The starting design is a 90-residue minibinder directed at a YCII-related domain-containing protein from Eubacteriales. All structures and outcomes here are computed, and none has experimental confirmation.

Target sequence: MKFIKISEHRPEFFSYLKEHPESLAGPLTEHIEWMQDLKEKGTLVDAYFLPGDGRCITIWDFKDESEVDNNILQDPMELEFTAQFFPAVPLFEHMNNAMNRKE

Starting design: MEELEEFLEEILKFAKKNPEASMFLIMYLAMELHRAMKKKEEGDEDAEEVIKLLAPAFRELVDRWEKYYEEVRRRREEREREGEGEGEEH

Predicted complex (target, then binder):
């Protein structure tokens, strides 16, 4: 199953990061390594930053919906980022439904 | 050390011109800062000087990213508010 994860910084992130950059260096590094590992395994499919919006979109290939909670809990940065998940359907299936609509 | 300082100056110039890239550069410097902190714990004498250079650059990138992100978030929220109001005529 494909899931779209939308994430952005929590409001307190910047003040903490400016005061304690050393405190977040480890968690940020672990977050990068965690994402790289999941990318290598194919669980993380793609990652995009949205210029002009400021949020990130990541695409996830999960076995089932229970992996959503696991993804949130395993993220080393989960306390610093928000996360929303949306199930996704194949684009061509959606397009086929639109093309079958008569005008 | 001079090479590191020159590299950090180039990173900060790049972030000034491309503020949307600042978070990526923050993540990159976080990895380097974490590595230097580990080396310091292991007794590497040069690690402290590396930390002293990385931390201010990291802070400047965070400042630049914050300014960019807050402006973009403000514009996004403004567009959403305007979209809600367009359905109502006065």
């Amino acid at each position: 199953m494909k899931f779209i994860k939308i994430s952005e910084h929590r409001p307190e992130f910047f003040s903490y990061l400016k005061e304690h950059p050393e405190s977040l260096a480890g968690p940020l590094t672990e977050h990068i390594e965690w994402m790289q590992d999941l990318k290598e395994k194919g669980t993380l499919v793609d990652a995009y930053f949205l210029p002009g919006d400021g949020r990130c979109i990541t695409i996830w290939d999960f076995k089932d919906e229970s992996e959503v909670d696991n993804n949130i809990l395993q993220d080393p940065m989960e306390l610093e980022f928000t996360a929303q998940f949306f199930p996704a359907v194949p684009l061509f299936e959606h397009m086929n439904n639109a093309m079958n609509r008569k005008e | 050390m001079e090479e590191l300082e020159e590299f950090l100056e180039e990173i900060l110039k790049f972030a000034k011109k491309n503020p949307e890239a600042s978070m990526f550069l923050i993540m990159y410097l976080a990895m380097e800062l974490h590595r230097a902190m580990k080396k310091k714990e292991e007794g590497d004498e040069d690690a402290e000087e590396v930390i002293k250079l990385l931390a201010p650059a990291f802070r400047e990138l965070v400042d630049r990213w914050e300014k960019y992100y807050e402006e973009v978030r403000r514009r996004r929220e403004e567009r959403e508010r305007e979209g809600e109001g367009e359905g109502e005529e006065h």

The binder meets the target with its second and third helices. In helix 2, M27, A30, M31, L33, H34 and M37 lie along the target's helical surface from E22 to I32. In helix 3, F58, V62 and W65 cover a nonpolar patch around target F14 and L17, while binder D63 and E66 form salt bridges with target K18. Farther along, binder Y69 and R76 reach target E8 and the region around its D53 loop. Each variant is built on, and compared with, the parent sequence, meaning the best design so far.

## Variant 1: L33I and V72A

In a word, the prediction for L33I with V72A is worse. In the parent sequence, binder L33 rests on target E22 and A25, and binder V72 on target G52 and D53. Isoleucine branches closer to the backbone and alanine offers less surface, so either could loosen the fit, but the variant cannot be placed reliably on the target.

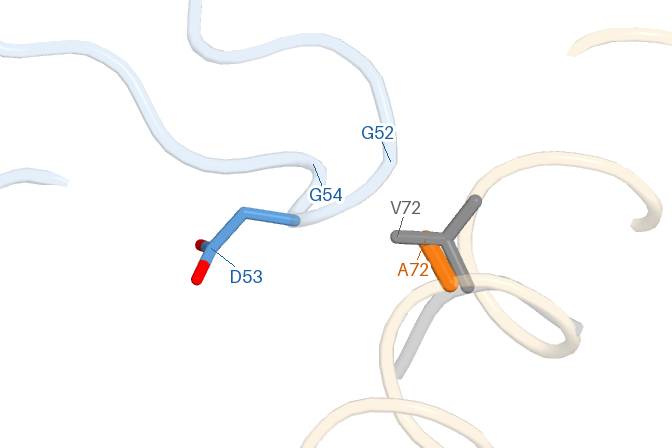
Binder V72A beside target G52, D53 and G54, with the old side chain gray, the new one orange and target residues blue. In every panel, a dashed line is a polar contact in that particular model; the text counts only contacts that most of the models share.

## Variant 2: A30N and Y69F

With A30N and Y69F on the binder, predicted affinity decreases relative to the parent sequence. Binder Y69 hydrogen-bonds to target E8, and phenylalanine lacks the hydroxyl for that bond. Binder A30 sits against target L28, where a larger, polar asparagine may fit poorly. Both explanations are inferences, since the new binding geometry is uncertain.

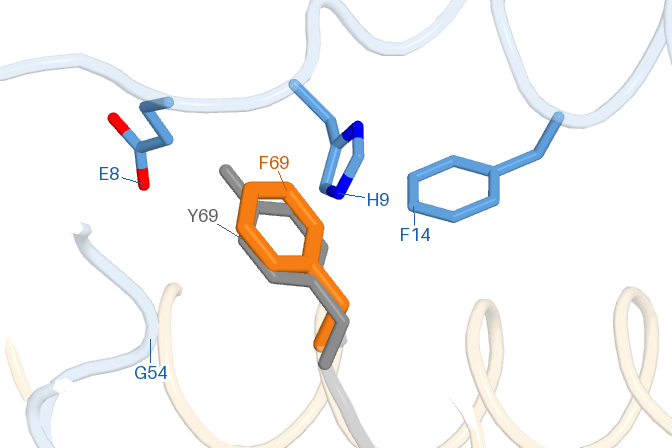
Binder Y69F with target E8, H9, F14 and G54.

## Variant 3: L33D, E66D and Y69D

L33D, E66D and Y69D are expected to leave the binder holding the target far less tightly. No dependable complex emerges, but the original contacts suggest electrostatic trouble: the aspartates at binder positions 33 and 69 would lie near target E22 and E8, respectively. Shortening binder E66 could also strain its salt bridge to target K18.

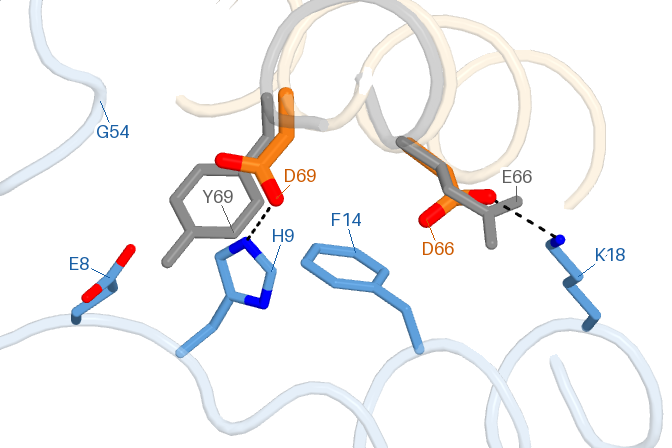
Binder Y69D and E66D with target E8, H9, F14, K18 and G54.

## Variant 4: H34F and R79I

The computed verdict on H34F with R79I is worse. Binder H34 lies against target A25, G26 and T29, whereas binder R79 only grazes target G52. Phenylalanine may be too bulky for a site so close to the target's backbone, although there is no trustworthy pose in which to check this.

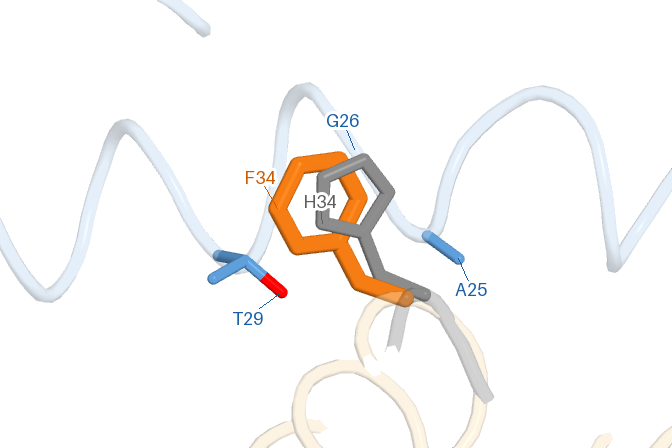
Binder H34F against target A25, G26 and T29.

## Variant 5: H34E, Y69R and R76K

With H34E, Y69R and R76K, predicted affinity falls far below that of the parent sequence. The binder gives up the rings that cover target G26 and F14, along with the arginine that bridges target E8 and D53. Flexible, charged side chains may reproduce those contacts poorly, but where they settle is unresolved.

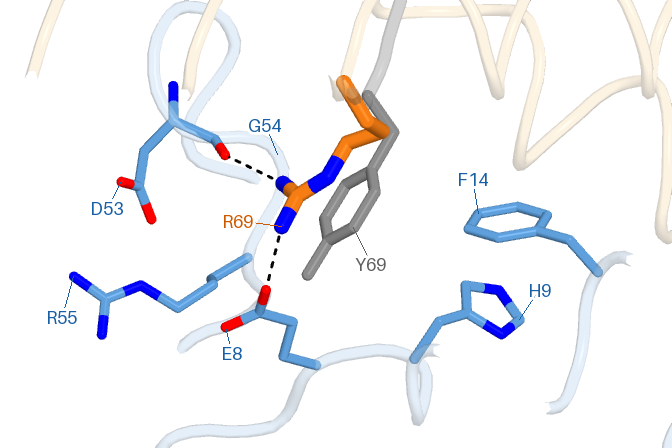
Binder Y69R among target E8, H9, F14 and D53 to R55.

## Variant 6: Y68T and R76H

Y68T and R76H are predicted to loosen binding. Binder Y68 leans on target F49, and binder R76 pairs with target E8 and D53. Both replacements are shorter and histidine is mostly uncharged, so lost reach and charge are plausible causes, though the variant's placement is uncertain. The starting design remains the parent sequence.

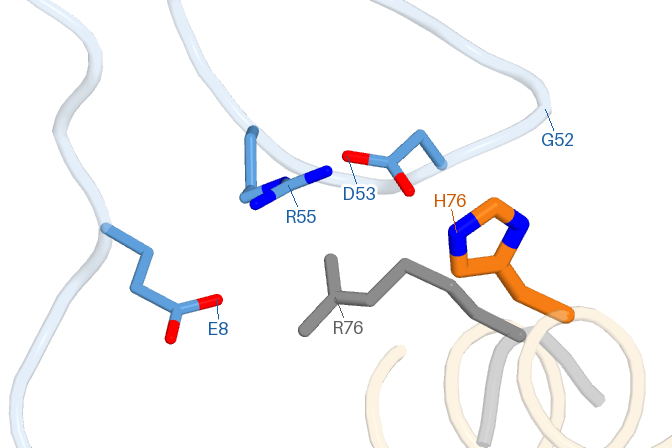
Binder R76H with target E8, G52, D53 and R55.

## Variant 7: E20L and A55F

In a word, the modelled effect of E20L with A55F is neutral. Binder position 20 trades target F49 for P51, and position 55, previously just brushing target E22, now meets target P21. Binder L33 also gains target P21, while binder M23 shifts from target H9 to F49. These exchanges may offset one another, and neither replacement is kept.

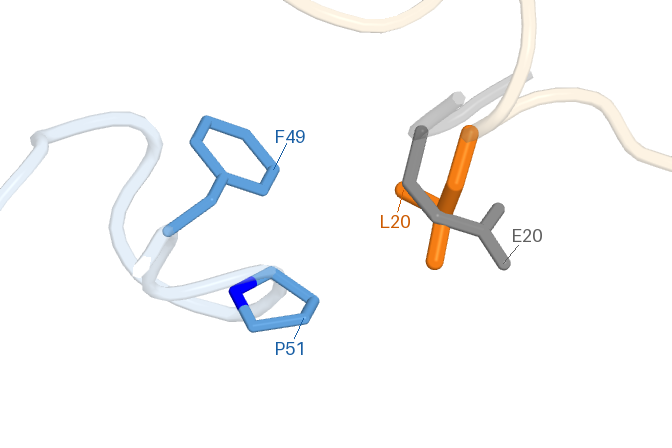
Binder E20L near target F49 and P51.

## Variant 8: A55V and R73K

With A55V and R73K on the binder, predicted affinity increases. Binder V55 reaches target P21, as does binder L33, while position 73 makes no lasting contact as either arginine or lysine. Added nonpolar packing around the proline ring is a plausible explanation, although the replacements are not tested separately. Both enter the parent sequence.

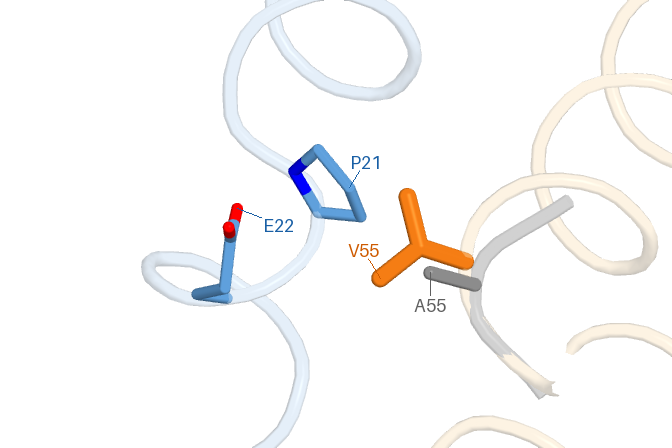
Binder A55V beside target P21 and E22.

## Variant 9: M23G and L33Q

M23G and L33Q are expected to leave the binder less tightly bound. Glycine removes the contact between binder M23 and target H9 and may also destabilize helix 2. Binder Q33 keeps target A25 but touches E22 in place of P21, suggesting that a polar amide covers the proline less well than leucine does.

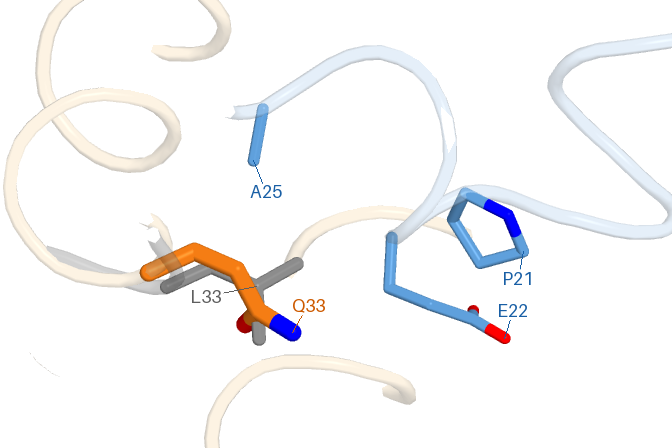
Binder L33Q with target P21, E22 and A25.

## Variant 10: M27Y, M31Y and V72A

The computed verdict on M27Y, M31Y and V72A is better, and all are carried forward. Where binder M27 touches only target I32, Y27 spreads across target L28, H31 and I32. Binder Y31 exchanges methionine's packing on target T29 and I32 for a backbone hydrogen bond to T29, and binder A72 retains target D53 but not G52. Binder F58 also gains target L28.

The broad ring at position 27 may drive the improvement, but its share is not isolated. V72A also appears in the unfavorable variant 1, so that result may reflect L33I or the different background.

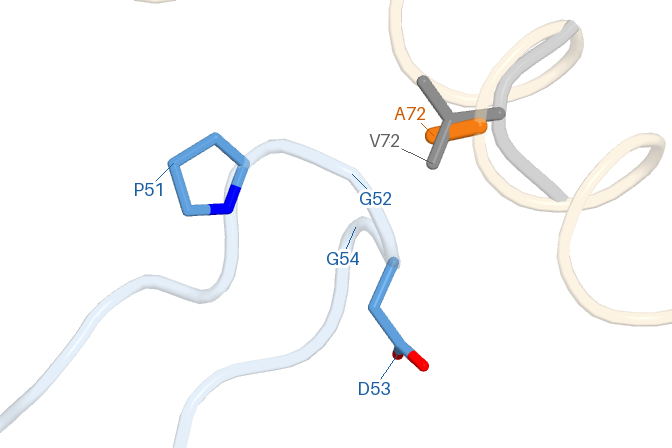
Binder V72A alongside target P51, G52, D53 and G54.

## Variant 11: V55Q and F58W

With V55Q and F58W, predicted affinity drops sharply relative to the parent sequence. Binder Q55 loses valine's contacts with target P21 and E22. Binder W58 keeps target L17, P21 and L28 and adds a hydrogen bond to the L17 backbone, but binder L33 loses target E22 and binder R59 loses its bond to target K18. The polar glutamine, the larger ring or both may disturb this closely fitted patch.

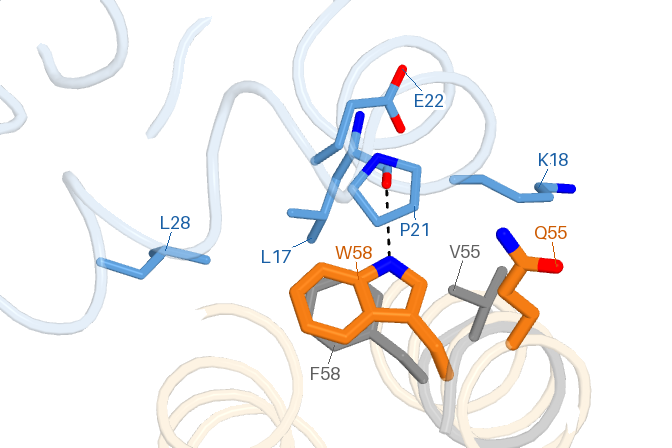
Binder F58W and V55Q with target L17, K18, P21, E22 and L28.

## Variant 12: L33F, R59W and Y68L

L33F, R59W and Y68L are predicted to make binding much weaker. Binder F33 keeps leucine's partners, and binder W59 adds packing on target K18. However, binder V55 loses target P21 and E22, and binder F58 loses target L28, as though the larger rings displace their neighbors. Binder L68 also fails to hold tyrosine's contact with target F49.

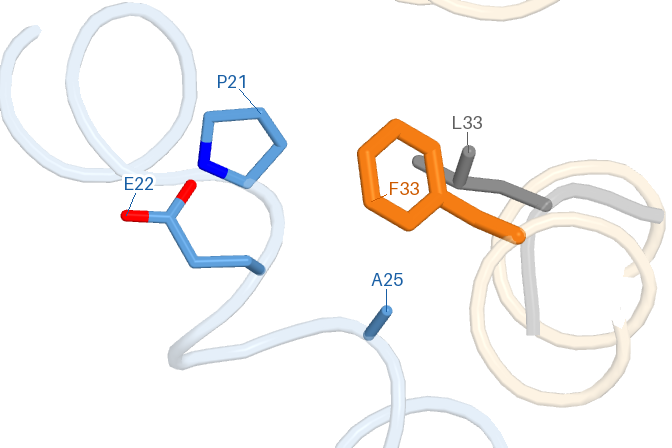
Binder L33F against target P21, E22 and A25.

## Variant 13: I26V and R59I

In a word, the prediction for I26V with R59I is better, and both join the parent sequence. Binder position 26 has no persistent target contact before or after. Binder I59 replaces arginine's hydrogen bond to the target K18 backbone with packing on that lysine, which may help by removing a nearby like charge. Elsewhere, binder R75 gains a hydrogen bond to the target P51 backbone, while binder M23 and W65 lose packing on target F49 and H9, respectively.

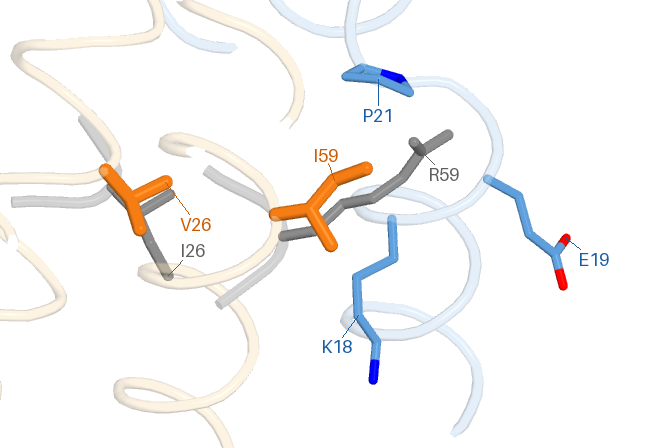
Binder R59I and I26V with target K18, E19 and P21.

## Variant 14: A30I and R75N

With A30I and R75N on the binder, predicted affinity decreases greatly. Binder I30 adds contact with target A25, but positions 30 and 31 lose their backbone hydrogen bonds to target T29, and binder Y27 loses target H31. The extra bulk may wedge the helices apart. Meanwhile, the shorter binder N75 gives up arginine's contacts with target P51 and G52.

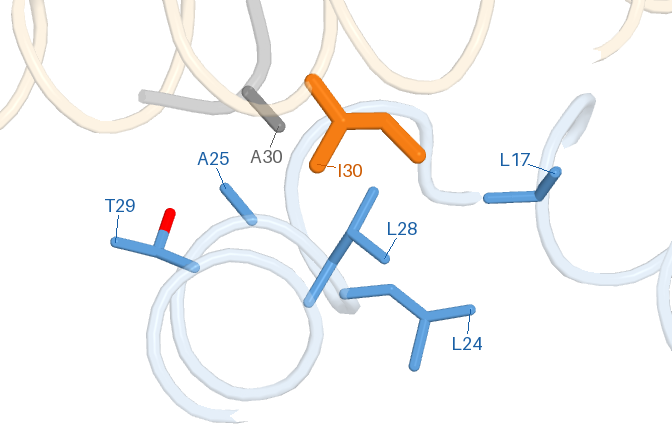
Binder A30I among target L17, L24, A25, L28 and T29.

## Variant 15: Y27M, E66N and R76L

Y27M, E66N and R76L are expected to leave the binder far less tightly bound. Binder M27 lacks tyrosine's contact with target H31, and binder N66 stays on target F14 but loses the salt bridge to K18. Binder L76 forfeits the network around target E8 and D53, and binder A72 and R75 lose their hydrogen bonds to the adjoining loop. Lost charge pairing probably contributes.

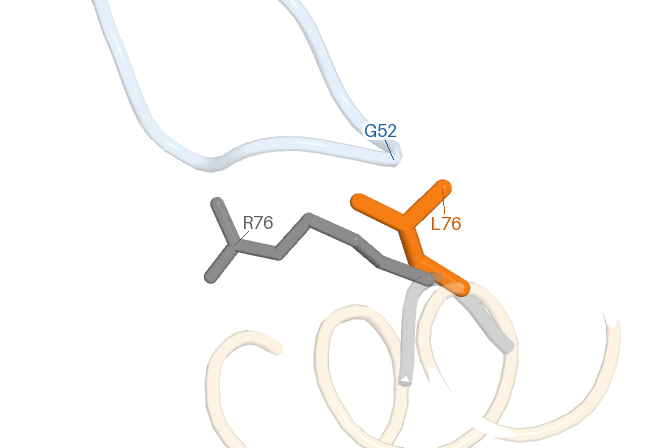
Binder R76L near target G52, with the old binder laid onto the new pose.

## Variant 16: Y27R and R79Q

The computed verdict on Y27R with R79Q is worse. Binder R27 retains target I32 but not L28 or H31, suggesting that a charged chain covers this patch less well than a ring. In the parent sequence, binder R79 now bonds to the target G52 backbone and pairs with target D53. Neutral glutamine maintains neither interaction.

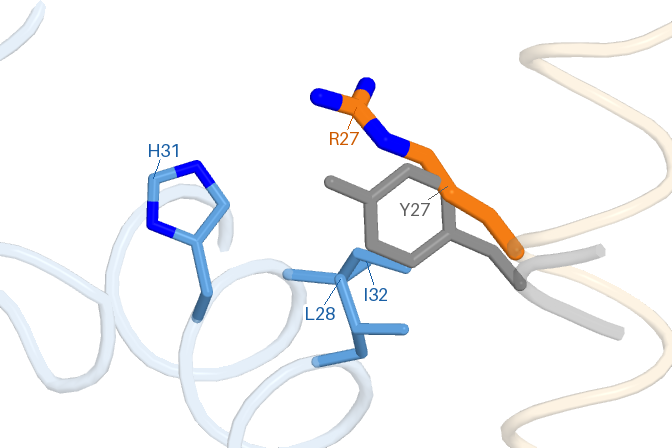
Binder Y27R with target L28, H31 and I32.

## Variant 17: I51V and R76N

With I51V and R76N, predicted affinity falls relative to the parent sequence. Binder V51 preserves isoleucine's contact with target E22. Binder N76, however, only skims target G52, losing the salt bridges to target E8 and D53, and the loop hydrogen bonds from binder A72 and R75 again disappear. The contacts point toward position 76 without excluding a cost from I51V.

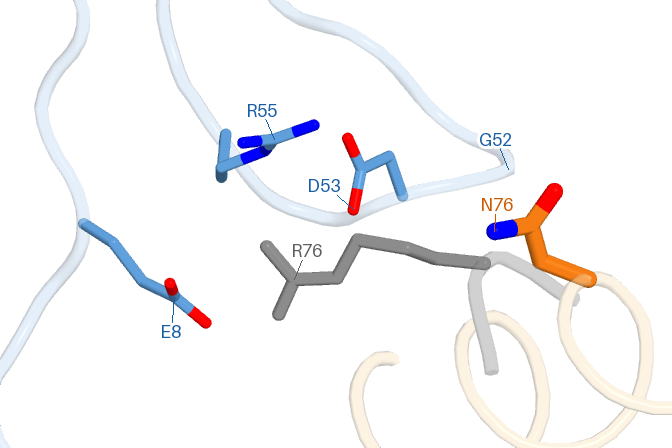
Binder R76N with target E8, G52, D53 and R55.

## Variant 18: L33R, H34K and R76T

L33R, H34K and R76T are predicted to weaken binding greatly. Binder R33 and K34 form new salt bridges with target E22 and E33, respectively, but abandon packing on target P21, A25 and G26. Binder T76 makes only glancing contact with the target loop. The new charge pairs apparently cannot make up for the lost packing and arginine network.

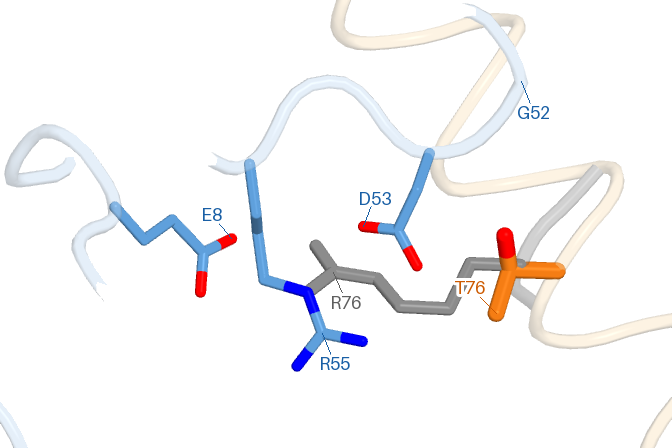
Binder R76T with target E8, G52, D53 and R55.

## The best design and what the target favors

Variant 13 is the best design overall, with predicted binding far better than that of the starting design. It carries I26V, M27Y, M31Y, A55V, R59I, V72A and R73K, and its interface is modelled with confidence.

Final sequence: MEELEEFLEEILKFAKKNPEASMFLVYYLAYELHRAMKKKEEGDEDAEEVIKLLVPAFIELVDRWEKYYEEAKRRREEREREGEGEGEEH

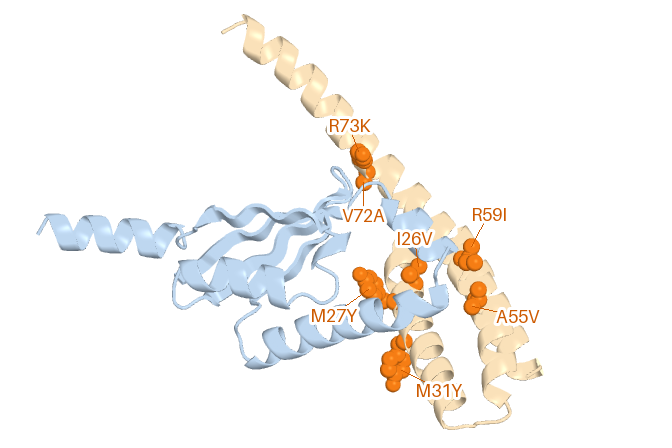
The whole final complex, with the target pale blue, the binder pale orange and side chains that differ from the start as orange spheres.

Along the target's helices, the predictions favor closely fitted, mostly nonpolar side chains. These include tyrosine at binder position 27 over target L28, H31 and I32, a small alanine at binder position 30, and histidine at 34. Binder L33, V55 and F58 surround target P21, while binder I59, V62 and W65 cover the stretch from target F13 to K18, with acidic binder D63 and E66 pairing with that lysine.

At the target's strands and loop, the predictions favor aromatic and long basic side chains. Binder Y68 meets target F49, binder Y69 bonds to target E8, and binder R75, R76 and R79 hold the target loop from P51 to D53, with R76 also bridging to target E8.

Every variant that replaces binder L33, H34, Y69 or R76 fares worse, although always alongside other replacements. With that limit in mind, the predictions argue against added bulk at binder positions 30, 33 and 58, polar side chains at 33 and 55, charges at 27 and 34, and shortening the arginines that reach the loop.